Designing a minibinder against an HTH tetR-type domain-containing protein

The target is an HTH tetR-type domain-containing protein from Gluconobacter wancherniae.

Target sequence: MEAILEAATKLFAERGLQGTTMSAVAEESGTAPGSLYRFFRNRDEVWDALLDRYVALRYDQLSELRACAPLMTTQELARHMVQDMQNRFQLRKLAMSFLEIREDLAPRRRELRLEILRRTADVLQAHAPEADPERLPVIARMASQMLRMVAGLEKVEADGEGAVMPELERALCLYLTDTLRRVP

Starting binder sequence: GKIEKEAKKLFEKLFKIKNFSGLFEAIEEYAKIFKEYRKSKDPEEKKEYKEILKKAGAILEFLLEF

Predicted complex (target, then binder):
């Protein structure tokens, strides 16, 4: 247990999340590969470490967007946000037939959601450096709520009601364009 | 056994997620295990499947959080 967790932690630090494999952890810990699977399956600490790894991936994705945001038009930013939400919704819809919500993780889900909002505000600040930083949390929250409409709008499109998803993108772009111009 | 092979494959897919394609592959593997869980009539086997599904499901839910 401790040797395996130490090996996983070391490899994550040295190679990042993407560079660490089960085989590498087995070699670093001196554990036979077959034994490693059985150990991981039953150890909450390993599953918690995986969860932390994927929380970090979500944060890294927003850091990448933040880095690009100064070079994007507001239309491009809105399109990216809608497309990202569409992809997540499609995968979530696929997964919801099989997933059970774990109520014991509700505090961590809340922490993740709050941090995503903070990082979204950072993306908006990078995109509009002269925007009032005190307004950005509310703007990020509103943008997040607009993006949640993807679920309802996708149903409307499936029913043959036309291309409503481009209208969401337009609405988000118009909102951000107007609200980010406001100076203190 | 069978459950161990399935769980190992799911765990490997989870370890490799870096983008939406990898996430889709992990969901596919998760769905295969879910189907075996539903088919199983052995209470101990169902319990093992359910434990795997609960732990892996939390990761997938966090990756899909808006």
């Amino acid at each position: 247990m401790e040797a395996i967790l130490e090996a996983a932690t070391k490899l994550f630090a040295e190679r990042g999340l993407q560079g660490t494999t089960m085989s590498a952890v087995a070699e670093e810990s001196g554990t036979a590969p077959g034994s490693l699977y059985r150990f991981f399956r039953n150890r909450d600490e390993v599953w918690d470490a995986l969860l932390d790894r994927y929380v970090a991936l979500r944060y890294d994705q927003l850091s990448e967007l933040r880095a690009c945001a100064p070079l994007m038009t507001t239309q491009e930013l809105a399109r990216h946000m809608v497309q990202d939400m569409q992809n997540r919704f499609q995968l979530r819809k696929l997964a919801m037939s099989f997933l059970e919500i774990r109520e014991d993780l509700a505090p961590r889900r809340r922490e993740l959601r709050l941090e995503i909002l903070r990082r979204t505000a950072d993306v908006l600040q990078a995109h509009a450096p002269e925007a009032d930083p005190e307004r950005l949390p509310v703007i990020a929250r509103m943008a997040s709520q607009m993006l949640r409409m993807v679920a309802g709008l996708e149903k409307v499109e499936a029913d043959g009601e036309g291309a409503v998803m481009p209208e969401l993108e337009r609405a988000l772009c118009l909102y951000l364009t107007d609200t980010l111009r406001r100076v203190p | 056994g069978k459950i161990e092979k399935e769980a190992k494959k799911l765990f490997e897919k989870l370890f490799k997620i870096k983008n939406f394609s990898g996430l889709f592959e992990a969901i596919e593997e998760y769905a295969k295990i879910f189907k075996e869980y539903r088919k199983s009539k052995d209470p101990e086997e169902k319990k093992e499947y359910k434990e795997i599904l609960k732990k892996a499901g939390a990761i997938l839910e966090f990756l899909l959080e808006f």

Every structure and binding effect described here is computed, not measured.

1. What does L14E, in the binder's first helix, do to the design? Prediction: it ranks far lower, and the starting design remains the incumbent. Leu14 rests against target Trp47 and hydrogen-bonds through its backbone to target Tyr54, whereas the variant cannot be placed reliably. A charged side chain probably fits poorly beside these aromatic rings.

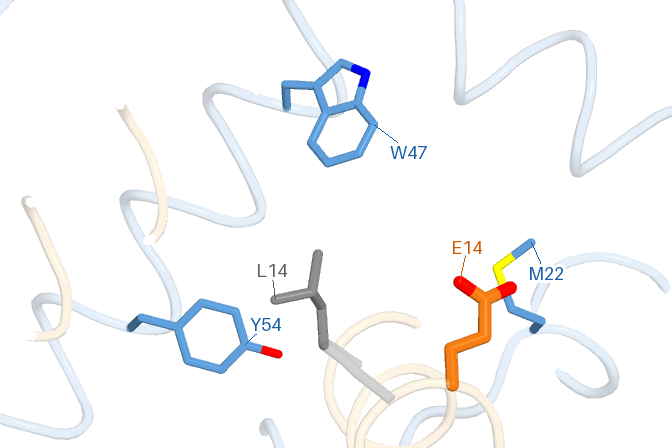
L14E laid onto the earlier pose, with the old side chain gray, the new one orange, and target Met22, Trp47 and Tyr54 blue. Only one of the repeated predictions is pictured each time, with dashes for its possible hydrogen bonds; only those that persist from model to model count as bonds in the text.

2. How does F34Y, which adds a hydroxyl in the second helix, fare? Prediction: the variant ranks higher and becomes the incumbent. Both rings lie against target Phe98, so that contact alone does not explain the gain. Elsewhere, the first helix loses contacts with target Tyr37 and Met22, while binder Glu51, Glu65 and Phe66 gain packing against target Leu17, Arg113 and Arg92, respectively.

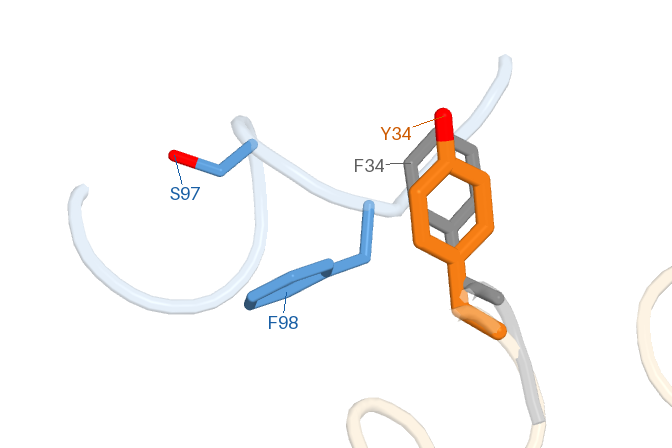
F34Y beside target Ser97 and Phe98.

3. What follows from F20L, early in the second helix? Prediction: affinity is expected to fall sharply, so Phe20 stays. Its ring spans target Asp84, Asn87, Arg88 and Leu91, but leucine misses Asp84. Binder Lys54 also loses its backbone hydrogen bond to target Arg102. The patch around position 20 seems to need a broad ring as well as hydrophobicity.

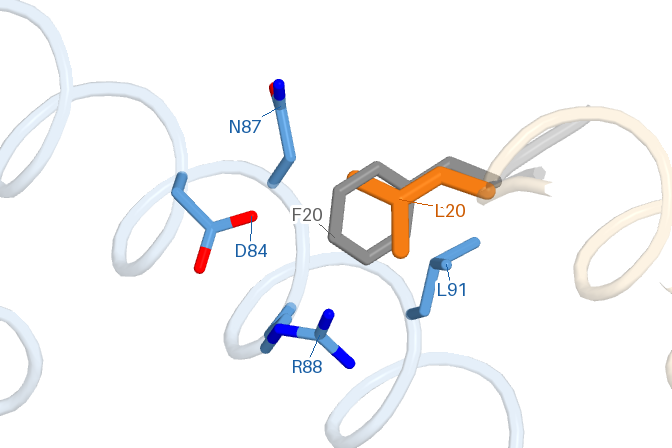
F20L with target Asp84, Asn87, Arg88 and Leu91.

4. What if F15K in the first helix accompanies the reversal Y34F? Prediction: the pair ranks far lower and is dropped. In the incumbent, Phe15 touches target Glu6 and its backbone bonds to target Tyr54, while Tyr34 meets target Phe98. The variant has no dependable pose, and this trial cannot divide the blame.

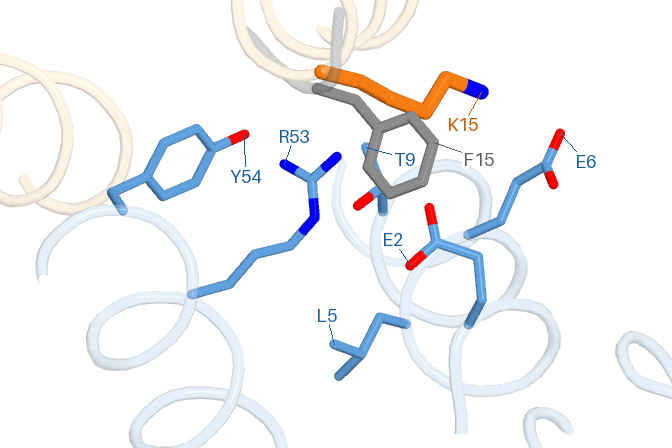
F15K laid onto the earlier pose, near target Glu6, Thr9, Arg53 and Tyr54.

5. How does the binder's tail respond to F66Q? Prediction: the edit is expected to reduce affinity and is not kept. Phe66 nestles among target Met85, Arg88, Phe89, Arg92 and Arg148, with a backbone hydrogen bond to the last. Glutamine only grazes target Arg58, Met85 and Ile116, and the binder shifts, suggesting that the ring anchors the tail.

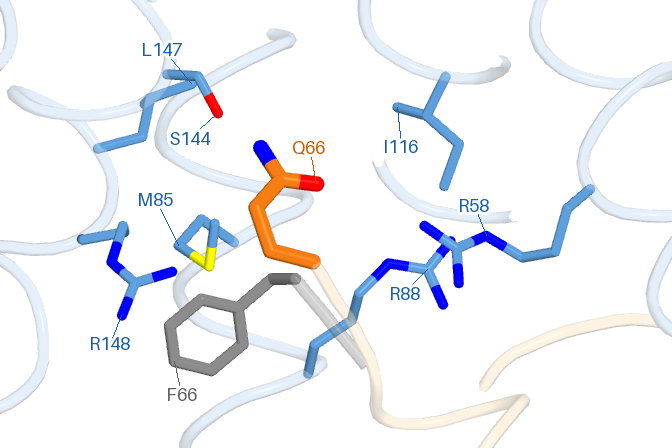
F66Q among target Arg58, Met85, Arg88, Ile116 and Arg148.

6. Where do Y30R and L63F, in the second and third helices, leave the design? Prediction: it ranks far below the incumbent, which stands. Binder Tyr30 covers target Phe98 and Leu99, and binder Leu63 leans on target Tyr54; after the edits, no trustworthy arrangement emerges. Charge on a nonpolar patch, crowding by the new ring, or both could be responsible.

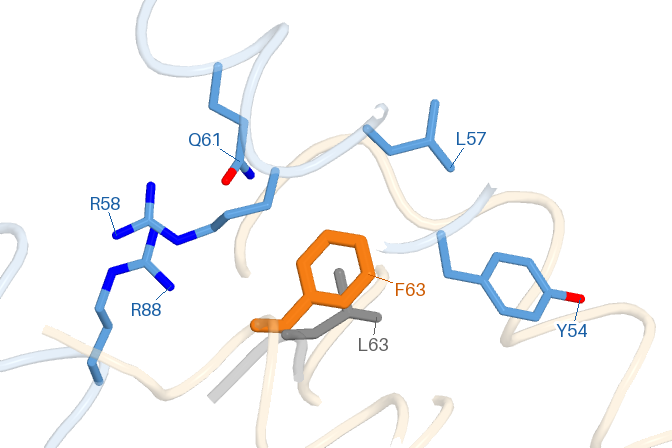
L63F near target Tyr54, Leu57, Arg58 and Arg88.

7. What comes of E48F with K55M, both in the third helix? Prediction: together they are expected to enhance affinity, and both enter the incumbent. Glu48 has no lasting partner, but Phe48 reaches target Glu14 and Arg15. Met55 keeps lysine's contacts with target Leu17 and Trp47 and adds Phe12 and Gly16. Binder Glu51 also gains a hydrogen bond to the target's Leu17 backbone. Burying more nonpolar surface plausibly helps, though neither edit can be credited alone.

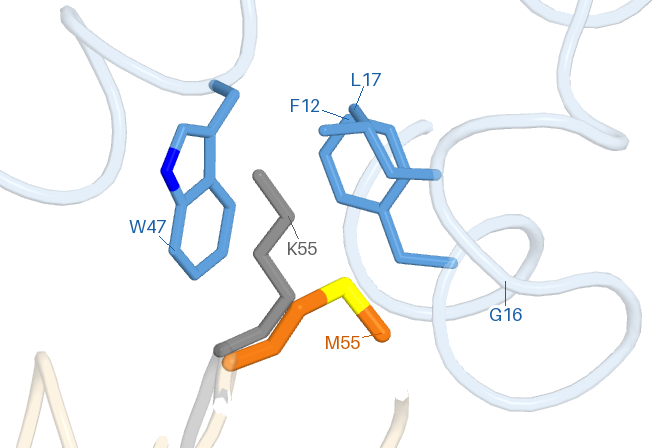
K55M with target Phe12, Gly16, Leu17 and Trp47.

8. And M55D with E61S, along the same helix? Prediction: this variant ranks far lower and is set aside. Of methionine's target partners, Asp55 retains only Trp47. Ser61 gives up glutamate's salt bridge to target Arg109 and its hydrogen bond to the target's Arg102 backbone. A carboxylate in a nonpolar niche and the lost polar links may each be costly.

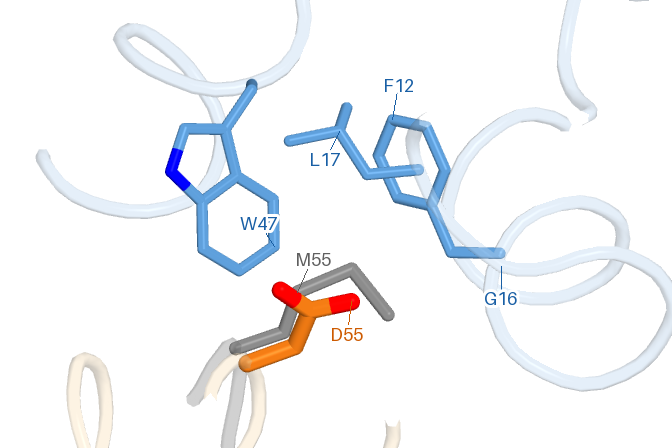
M55D with target Phe12, Gly16, Leu17 and Trp47.

9. What happens when E51D shortens an acidic side chain in the third helix? Prediction: the design ranks higher and takes over as incumbent. Asp51 still touches target Gly16 and bonds to the backbone of target Leu17, but lacks glutamate's bond to target Gln18. The contacts do not explain the gain, though a shorter side chain may cost less to hold still.

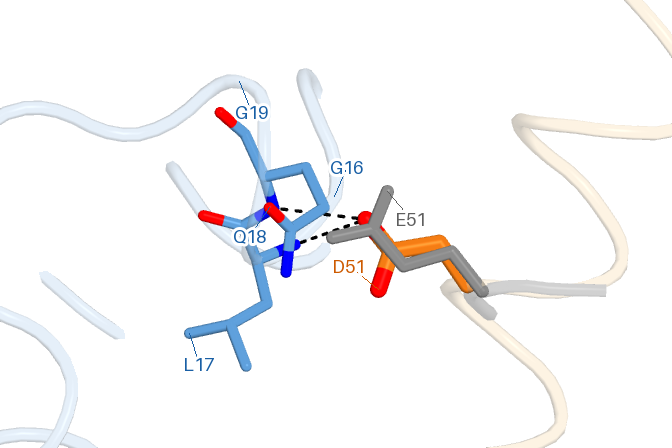
E51D beside target Gly16, Leu17, Gln18 and Gly19.

10. How does E65I in the tail compare? Prediction: the ranking is essentially unchanged, and Glu65 stays. Isoleucine preserves the backbone hydrogen bond to target Arg58 and the packing against target Arg109, Leu112 and Arg113, but forfeits the salt bridges to Arg109 and Arg113. Those bridges may add little, or nonpolar contact may compensate.

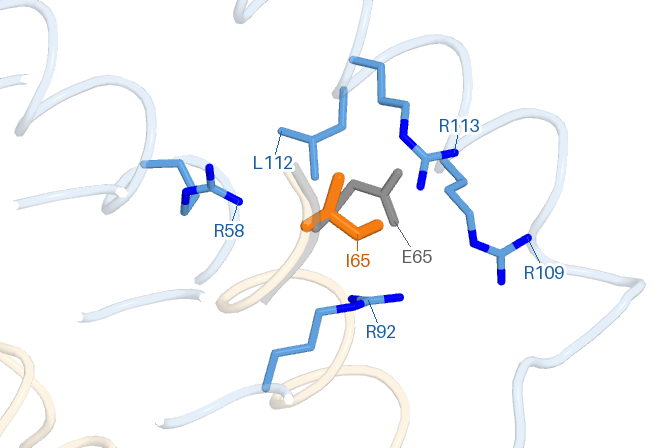
E65I near target Arg58, Arg109, Leu112 and Arg113.

11. What about F15K paired with E65T? Prediction: a large reduction in affinity is expected, and neither edit is kept. In the incumbent, Phe15 lies against target Glu6 and Arg53, and Glu65 pairs with target Arg109 and Arg113. The variant's placement is too uncertain to read new contacts. Since position 65 tolerates isoleucine, suspicion falls on Lys15, though threonine is untested alone.

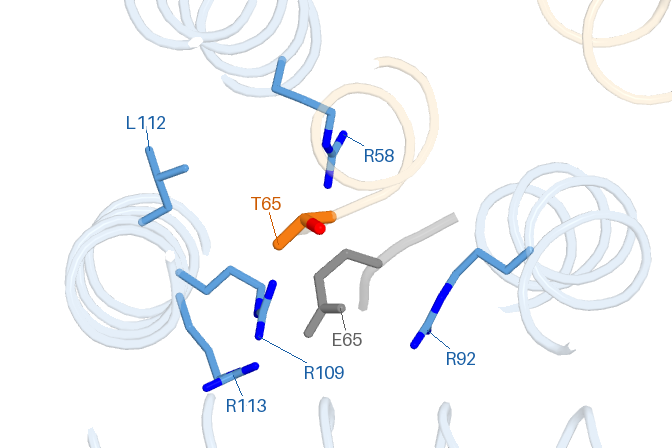
E65T near target Arg58, Arg109, Leu112 and Arg113.

12. What does F20M, a flexible side chain in place of a ring, bring to the second helix? Prediction: it ranks lower, leaving the incumbent in place. Like leucine, methionine meets target Asn87, Arg88 and Leu91 but not Asp84. Its flexibility may explain the milder penalty, yet both results point to a preference for the ring.

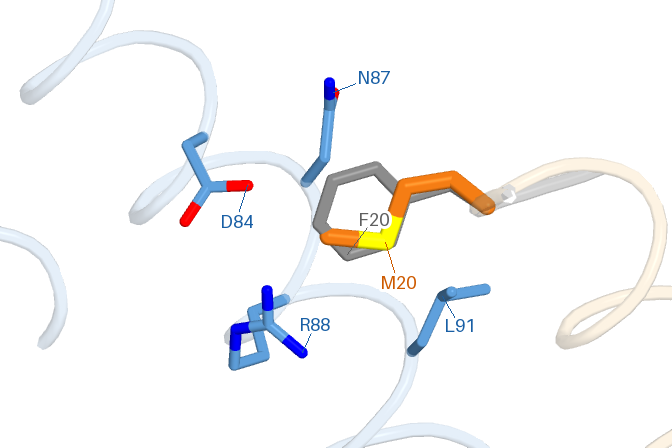
F20M with target Asp84, Asn87, Arg88 and Leu91.

13. How does F15K behave alone? Prediction: it ranks far lower, and Phe15 is retained. With lysine replacing the ring that meets target Glu6 and Arg53, the binder finds no convincing position. This edit could therefore account for trials 4 and 11 by itself. Lost aromatic packing, perhaps with repulsion from target Arg53, is a likely cause.

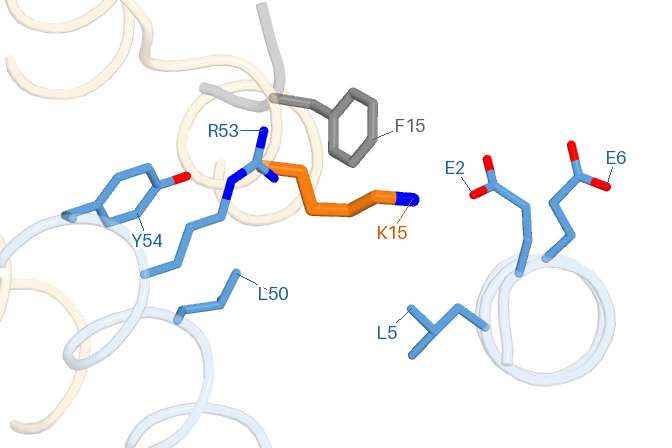
F15K among target Glu6, Leu50, Arg53 and Tyr54.

14. What is the effect of L63E, late in the third helix? Prediction: it is expected to reduce affinity greatly and is discarded. Glutamate gains a salt bridge to target Arg88 and a hydrogen bond to the target's Arg58 backbone, but loses leucine's packing against target Tyr54 and Leu57. The backbones of binder Leu14 and Phe15 also lose their bonds to Tyr54. The new polar links apparently cannot repay these losses.

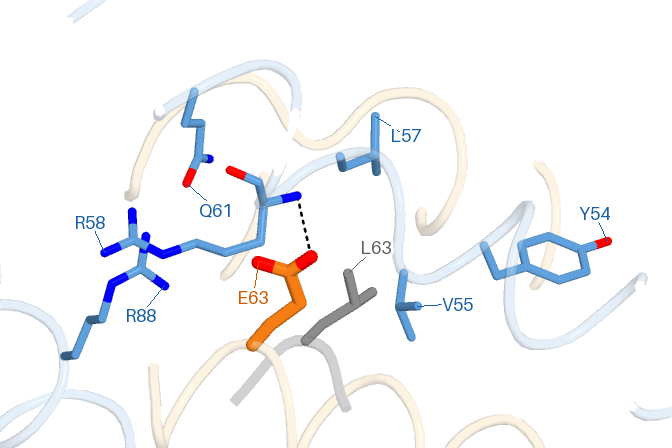
L63E near target Tyr54, Leu57, Arg58 and Arg88.

15. How do I17Q, in the loop after the first helix, and K54Q, in the third helix, fare together? Prediction: they rank far lower, and the incumbent holds. Gln17 sits more fully against target Leu57 than isoleucine does. Gln54 removes a positive charge near target Arg102, but only brushes that residue and loses the backbone hydrogen bond to it. Binder Phe62 also loses its backbone bond to target Arg58. A loosened third helix may be the cause, though the edits are not separated.

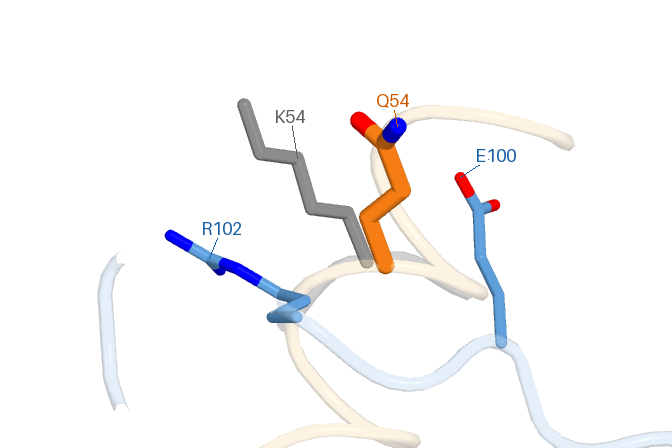
K54Q beside target Glu100 and Arg102.

16. What results from K54F with F62I, both in the third helix? Prediction: the pair ranks higher and is carried forward. Phe54 removes the like charge beside target Arg102 while keeping the packing and backbone hydrogen bond. Ile62 trades the ring's contacts with target Leu105, Arg109 and Leu112 for Leu51 and Tyr54, retaining Val55 and Arg108. Relieved repulsion, a snugger fit, or both may contribute.

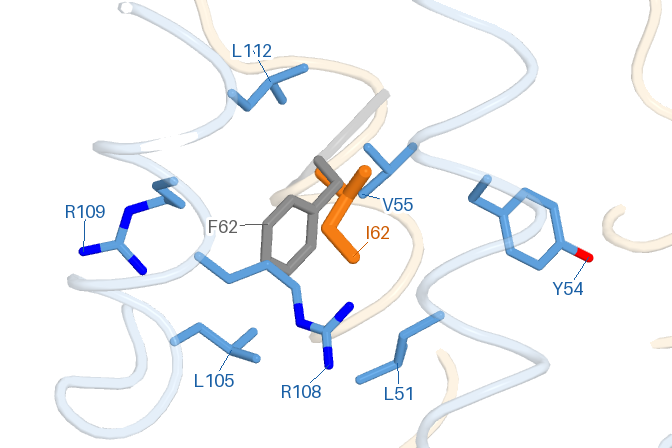
F62I among target Leu51, Tyr54, Val55, Leu105 and Arg108.

The best design carries F34Y, E48F, E51D, K54F, K55M and F62I. It ranks far higher than the start, and its interface is predicted with confidence.

Final binder sequence: GKIEKEAKKLFEKLFKIKNFSGLFEAIEEYAKIYKEYRKSKDPEEKKFYKDILFMAGAILEILLEF

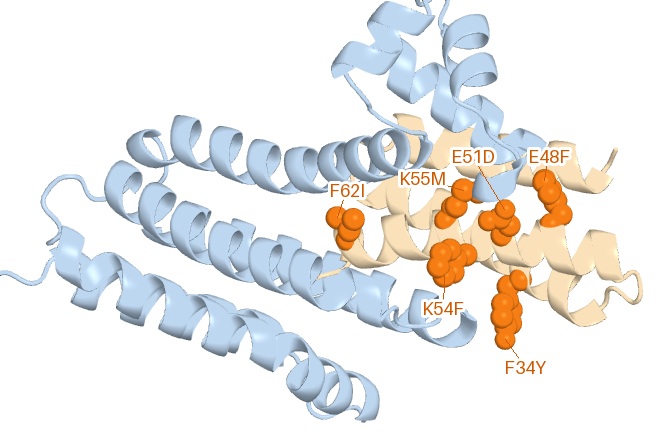
The final complex, with the target pale blue, the binder pale orange and side chains that differ from the start as orange spheres.

Against this target, the predictions favor a largely nonpolar binding face. Phenylalanine is preferred at binder position 15, beside target Glu6 and Arg53; at 20, across target Asp84 and Leu91; and at 66, by target Met85 and Phe89. Leucine suits binder positions 14 and 63 near target Tyr54, and tyrosines at 30 and 34 cover target Phe98. On the binder's third helix, Phe48 with Met55 and Phe54 with Ile62 are favored as pairs.

Acidic binder residues have specific places: Asp51 bonds to the target's Leu17 backbone, and Glu61 pairs with target Arg109, although its contribution is not isolated. Position 65 accepts glutamate or isoleucine. The predictions argue against glutamate at 14 or 63, lysine at 15, probably aspartate at 55, and giving up the rings at 20 or 66. Even on this arginine-rich surface, a new salt bridge is not expected to make up for lost packing around target Tyr54.